A surface that mixes exposed charges with greasy side chains poses a problem for any partner: polar groups stripped of water need new companions, while nonpolar groups need a close fit. The HTH LytTR-type domain-containing protein from Cytophagales presented such a surface to a 125-residue nanobody.

Target sequence: MNHFSLSQHPGVHIGAHTRVQITEIVYCEGDRNYTHVHFVRRPKLTLSVTMRVLHERLGEQGFLRISRSAVVNLDYIAHYDSRQVILRNGLALPIARRRRKQVQSALESIF

Starting nanobody: EVQLVESGGGLVQPGGSLRLSCAASGFDFEIYVIAWFRQAPGKEREGVSGIRASGGKTYYADSVKGRFTISSDNAKNTVYLQMNSLRPEDTAVYYCARQARVSRLTLDLSNYGYWGKGTLVTVSS

The two are predicted to dock like this:
Amino acid sequence: MNHFSLSQHPGVHIGAHTRVQITEIVYCEGDRNYTHVHFVRRPKLTLSVTMRVLHERLGEQGFLRISRSAVVNLDYIAHYDSRQVILRNGLALPIARRRRKQVQSALESIF
Amino acid sequence: EVQLVESGGGLVQPGGSLRLSCAASGFDFEIYVIAWFRQAPGKEREGVSGIRASGGKTYYADSVKGRFTISSDNAKNTVYLQMNSLRPEDTAVYYCARQARVSRLTLDLSNYGYWGKGTLVTVSS
């Protein structure tokens, strides 16, 4: 029996006494002092934490901040160009103009 | 539910060739790095070659460059390792593995979270 994968992630605490598997998260959306966590198969969760704090809790590996209002899970990127990221559910999220160079560089280094 | 199934191992003479296959299921085949690792008796598991099907990025350990070729058939969700000019030191169990997360292509063991059972390659007279 190969249990190498048994050390699978026990979930990440994201606030409001909630733990979720990283694989459930598609992207996070900032809304003033709130952050909305968008999931693959369940209703979004709204947290009273900032995008910066949430990104830190999620771990910077595997998530990429593309604007003031958006952090995306790299596992769910279908396509990208210099101006936007298109997620696997078809949603297009713009890349902030000030971040385009660094976001493009990060995406090219991964993909 | 991520599954990786290797096949194609066997006994071959030095200078010979084999093609290994890794049939993948349970995940989006094109976005994760899939890589071959190998482990000879008494030695540590080491990276051999990796590929990300989207974008076509590949990587090879120095010891196999020019002799091994990694490729994918995206329609079959299958990765191949063509091994040419085989040497006795290529004898090992070869494992197919998938990156735990989407990240930069590396052959660092710590970046891989899903593993097949392995297929034995023996290079011997």

All structures and outcomes described here were computed predictions, untested by experiment. Residues are numbered sequentially along each chain rather than by an antibody convention.

In the starting model, the nanobody gathered around the target's loop residue D75, which met I31 and Y32 of CDR1 and R101 and V102 of CDR3. Nearby, binder D28 paired with target R88, while R52 and K57 of CDR2 reached the target's C-terminal stretch, E108 to F111. Each step mutated the parent, the best design up to that point.

The first variant, S103N in CDR3, paralleled the parent in predicted binding. Serine had only grazed target I110, and asparagine grazed I110 and Q61, while binder R52 slipped off F111. The longer polar side chain found no real partner, and the parent was retained.

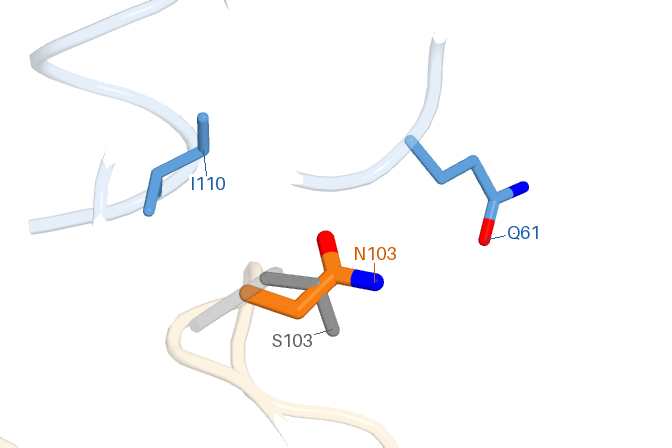
S103N beside target Q61 and I110, with the old side chain gray, the new one orange and target residues blue. Dashes in these pictures mark polar contacts in a single prediction; the text follows the consensus of the predictions, so the two can differ.

K57Q with R101L produced looser predicted binding than the parent, with no reliable pose. K57 had hydrogen-bonded to the backbone of target E108, while R101 had formed a salt bridge with D75 and hydrogen bonds with N73 and the G62 backbone. Leucine can supply none of these, although the loss could not be assigned to one mutation.

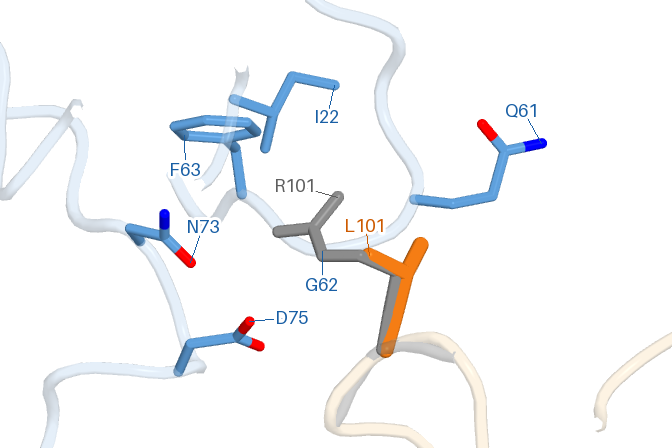
R101L, overlaid on the parent's pose, near target G62, N73 and D75.

G55D in CDR2 with V102I was likely detrimental to binding, and the model could not place the variant with confidence. G55 had brushed target F111; V102 had nestled against L74, D75 and F111, its backbone hydrogen-bonded to D75. Either a charge beside the aromatic ring or extra bulk in a snug space may have been responsible.

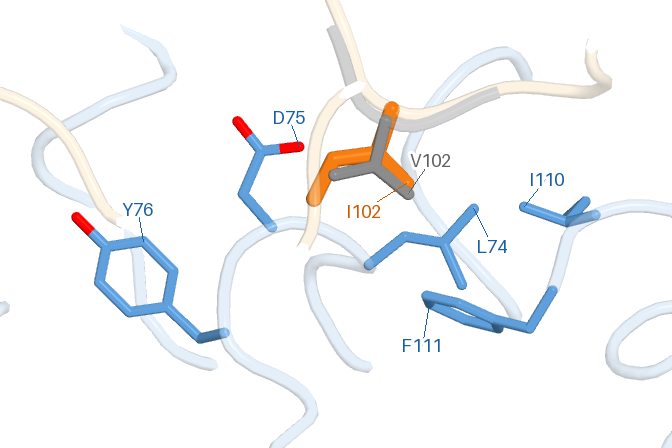
V102I, overlaid on the parent's pose, among target L74, D75 and F111.

The S103V variant outperformed the parent in predicted binding. Where serine had hardly reached target I110, valine rested against Q61. Its branched side chain probably covered the glutamine's methylene groups and may also have steadied CDR3. This variant became the parent.

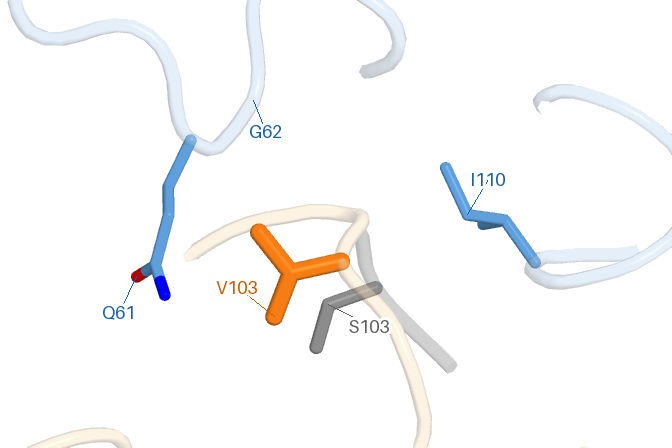
S103V near target Q61, G62 and I110.

D28E with Y32D gave much looser predicted binding and no dependable pose. Glutamate preserved the charge that had paired with target R88, albeit on a longer arm. Aspartate, however, replaced a tyrosine that had lain against D75 and hydrogen-bonded to it, so repulsion between carboxylates was a plausible cause.

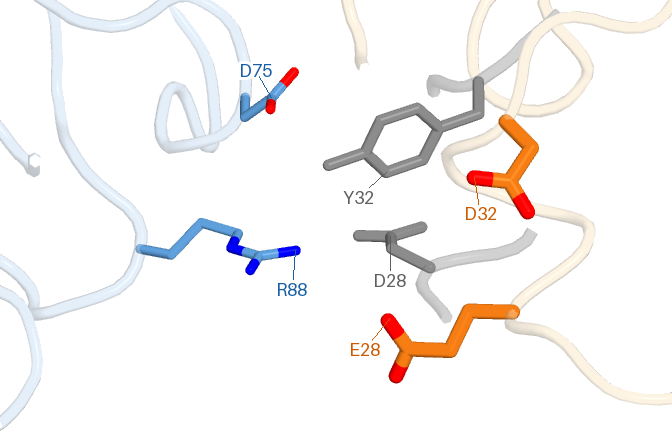
Y32D and D28E with target D75 and R88.

I31L with Y32F was likely beneficial, and both mutations were carried forward. I31 had only skimmed target D75, R88 and F111 in the parent, whereas leucine settled against D75 and F111. Phenylalanine kept the ring on D75 without tyrosine's hydrogen bond, which thus appeared dispensable. Binder R101 also gained packing on D75, and K57 a hydrogen bond to the S109 backbone.

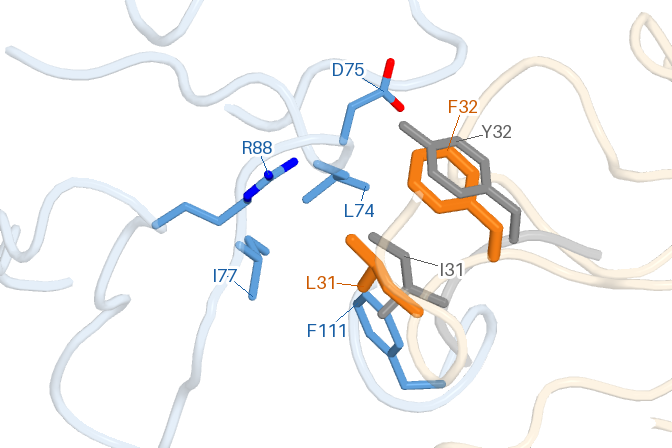
I31L and Y32F near target D75, R88 and F111.

The variant combining L31R with L109P in CDR3 fell far short of the parent in predicted binding. R31 hydrogen-bonded to the backbone of target L74, D75 and I77, but gave up leucine's packing and brought positive charge close to R88. Binder F32 and R52 also lost their packing on D75 and F111, respectively. The proline merely brushed target L6, from a position previously without steady contact, but might have distorted its loop. The new hydrogen bonds evidently did not repay these costs.

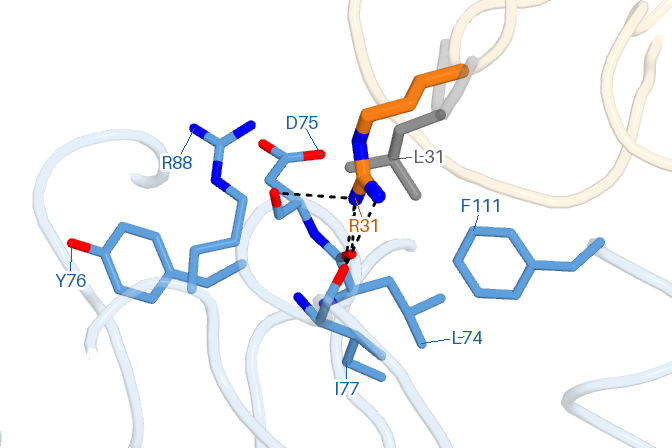
L31R near target L74, D75, I77 and R88.

R101W with Y114N, both in CDR3, produced far looser modelled binding and left the pose unresolved. Y114 had made only glancing contact with target S7, so suspicion fell mainly on R101. Tryptophan offers ample surface, but cannot reproduce arginine's charge pairing with D75 or its spread of hydrogen bonds to N73 and G62.

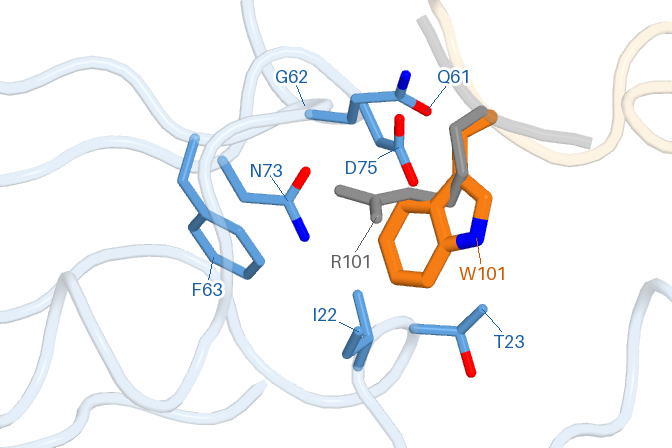
R101W, overlaid on the parent's pose, near target I22, G62, N73 and D75.

F32R with R52F was likely very detrimental, and no trustworthy pose emerged. The pair removed the ring lying on target D75 and the arginine that hydrogen-bonded to the I110 backbone while leaning on I110 and F111. An arginine offered to an aspartate and a ring offered to a ring looked complementary, but presumably missed the required geometry.

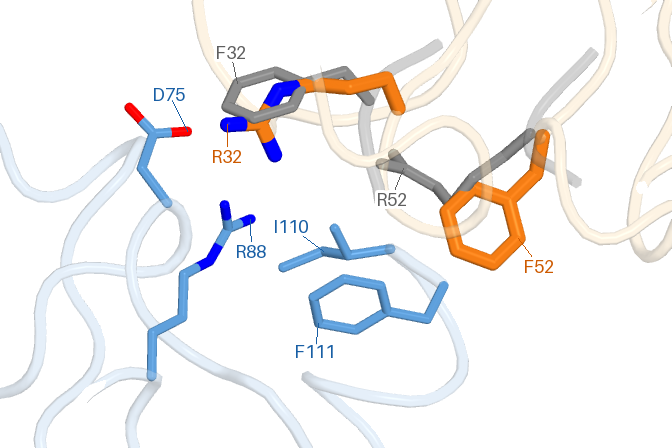
R52F and F32R with target D75, R88, I110 and F111.

The V103P variant greatly underperformed the parent in predicted binding and could not be reliably positioned. Losing valine's contact with target Q61 seemed an insufficient explanation, since serine and asparagine had been tolerated here. Proline, which restricts the backbone and lacks an amide hydrogen, more probably disturbed the loop carrying R101 and V102.

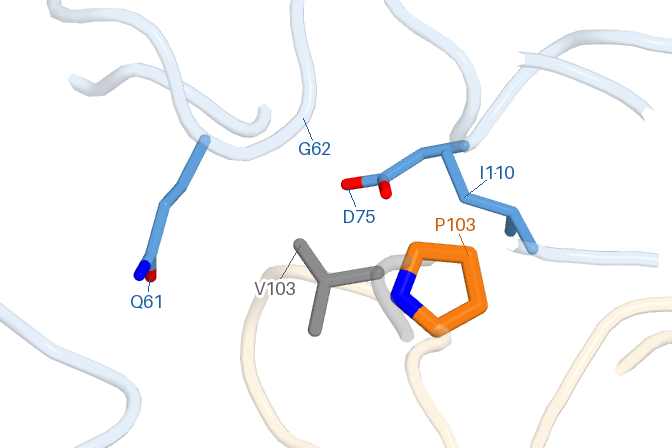
V103P, overlaid on the parent's pose, near target Q61, G62 and D75.

L31M produced looser predicted binding than the parent. Methionine kept the contact with target F111 but left D75 for I77 and A78. Hydrophobicity alone was apparently not enough, and leucine's compact, branched shape seemed to fit better between D75 and F111.

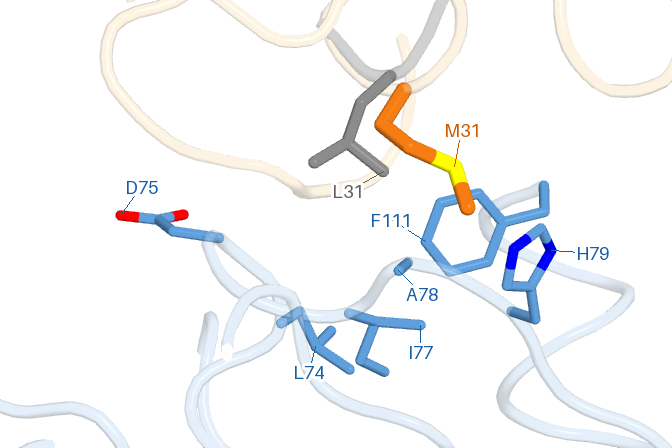
L31M among target D75, I77, A78 and F111.

F32V with R101G was likely strongly detrimental, yielding no credible pose. Both original side chains had pressed against target D75, and R101 had also reached I22, G62 and N73. Shrinking them together probably emptied the heart of the interface, and glycine may have loosened CDR3 as well.

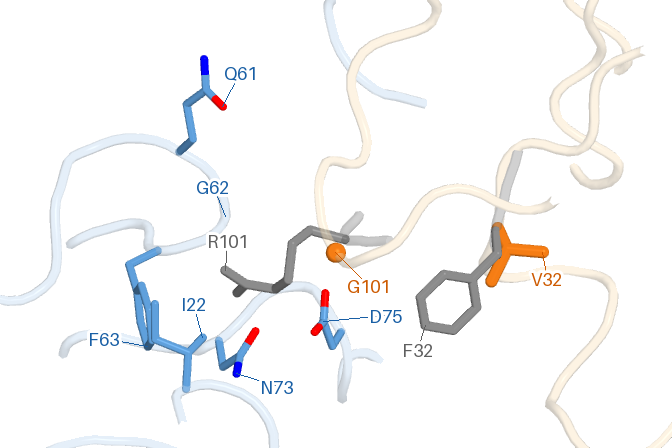
R101G and F32V, overlaid on the parent's pose, near target I22, N73 and D75.

The variant bearing L31F and V102L fell well below the parent in predicted binding, with its placement uncertain. L31 and V102 had both lain against target D75 and F111. Enlarging two residues that shared this patch may have overcrowded it, though their separate effects were not resolved here.

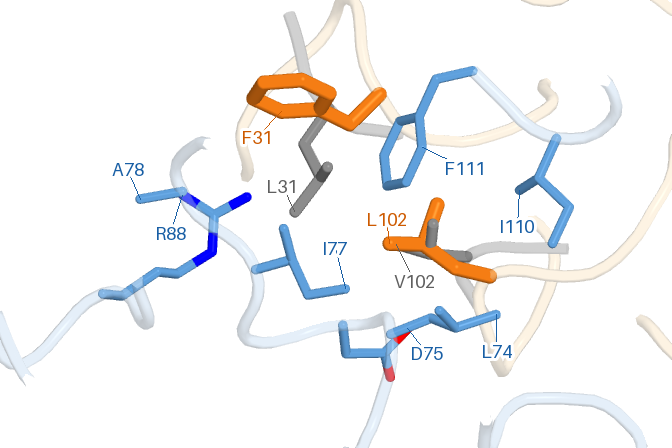
V102L and L31F near target L74, D75 and F111.

R52V with K57M gave much looser predicted binding, again without a convincing pose. R52 had donated a hydrogen bond to the backbone of target I110, and K57 to that of E108 and S109. Carbonyls at the end of a helix welcome positively charged donors, a role that neither valine nor methionine can fill.

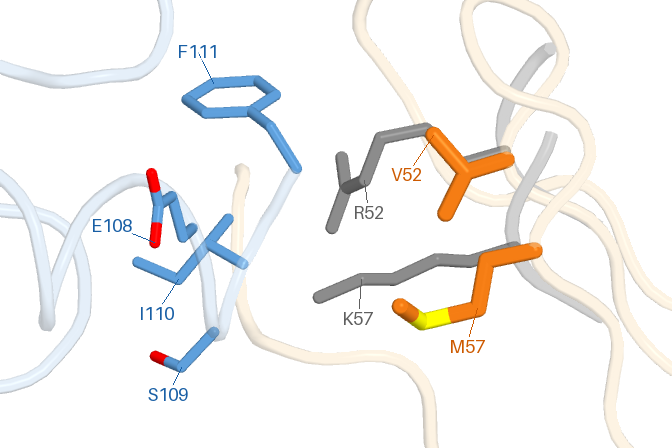
K57M and R52V, overlaid on the parent's pose, beside target E108 to F111.

V33A in CDR1 with S54M in CDR2 was likely highly beneficial, and the variant became the parent. Serine had scarcely reached target F111, whereas methionine lay against it, a favorable pairing of a flexible thioether with an aromatic ring. Binder K57 gained packing on S109 and I110, although K57 and R104 lost hydrogen bonds to S109 and R52 lost packing on I110. Neither residue at position 33 made steady contact, but an indirect contribution from alanine could not be excluded.

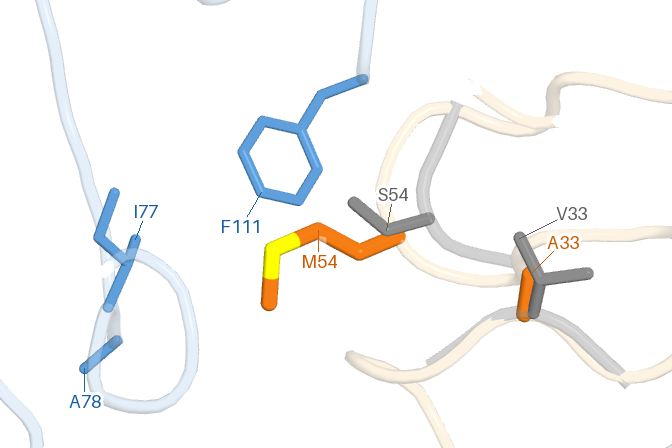
S54M and V33A with target I77, A78 and F111.

The V102L variant, now carrying this mutation alone, greatly underperformed the parent in predicted binding and had no well-defined pose. Valine had fitted among target L74, D75 and F111 while its backbone bonded to D75. Together with the earlier isoleucine variant, this suggested a space too tight for even one more carbon.

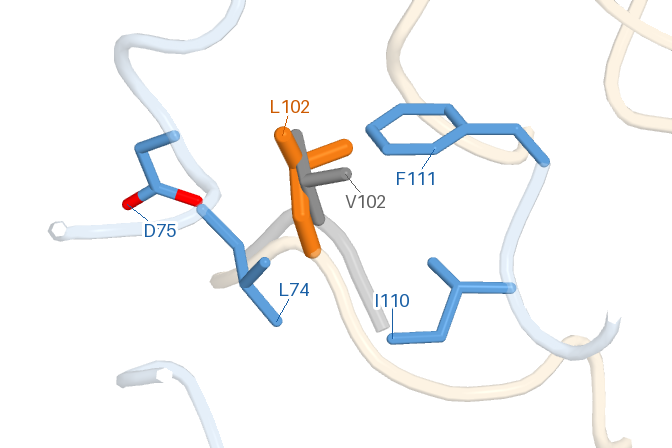
V102L among target L74, D75, I110 and F111.

K57F with R101L produced far looser predicted binding, and the model settled on no firm arrangement. Phenylalanine might have imitated lysine's packing along target S109 to F111, but not its hydrogen bond to the E108 backbone. Leucine again removed the salt bridge to D75 and the hydrogen bond to N73. The parent was retained.

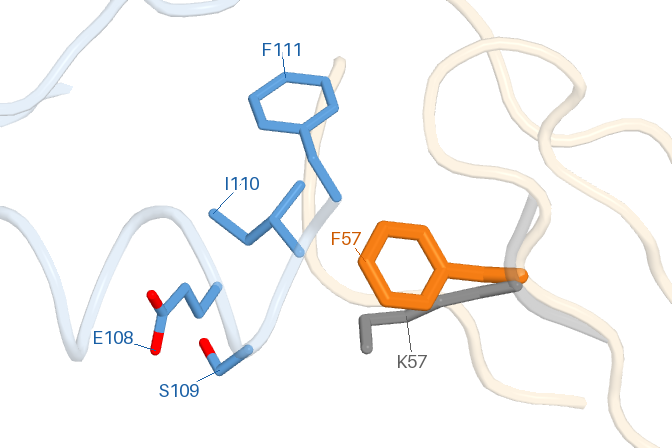
K57F, overlaid on the parent's pose, beside target E108 to F111.

The best design thus carried I31L, Y32F, V33A, S54M and S103V. It had a confidently modelled interface and far better predicted binding than the starting nanobody.

Final nanobody: EVQLVESGGGLVQPGGSLRLSCAASGFDFELFAIAWFRQAPGKEREGVSGIRAMGGKTYYADSVKGRFTISSDNAKNTVYLQMNSLRPEDTAVYYCARQARVVRLTLDLSNYGYWGKGTLVTVSS

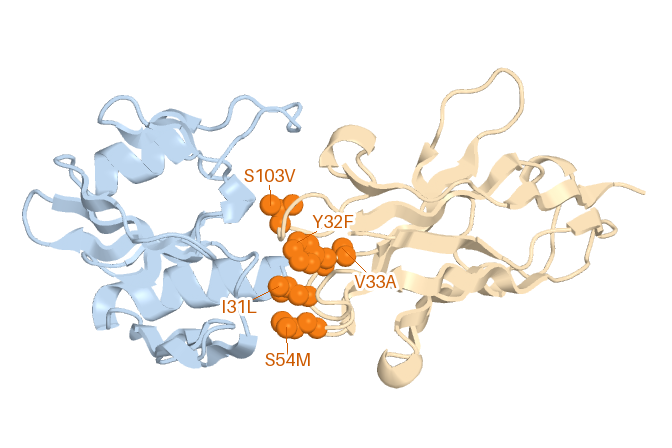
The final complex, with the target pale blue, the binder pale orange and the side chains that differ from the start shown as orange spheres.

The predictions favored a binder that enclosed target D75 and covered F111. Around D75, they favored arginine at binder position 101 for charge pairing, an aromatic ring at 32, leucine at 31 and nothing larger than valine at 102. At the target's C-terminus, they favored methionine at 54 against F111 and long cationic donors at 52 and 57 for the backbone carbonyls. Valine at 103 suited Q61, and D28 supplied a partner for R88. The support for positions 28, 32, 52, 54, 57 and 101 came only from paired mutations and was correspondingly less direct. The predictions disfavored proline at 103, extra bulk at 102, longer side chains at 31, like charges beside D75 or R88, and nonpolar replacements for R52, K57 and R101.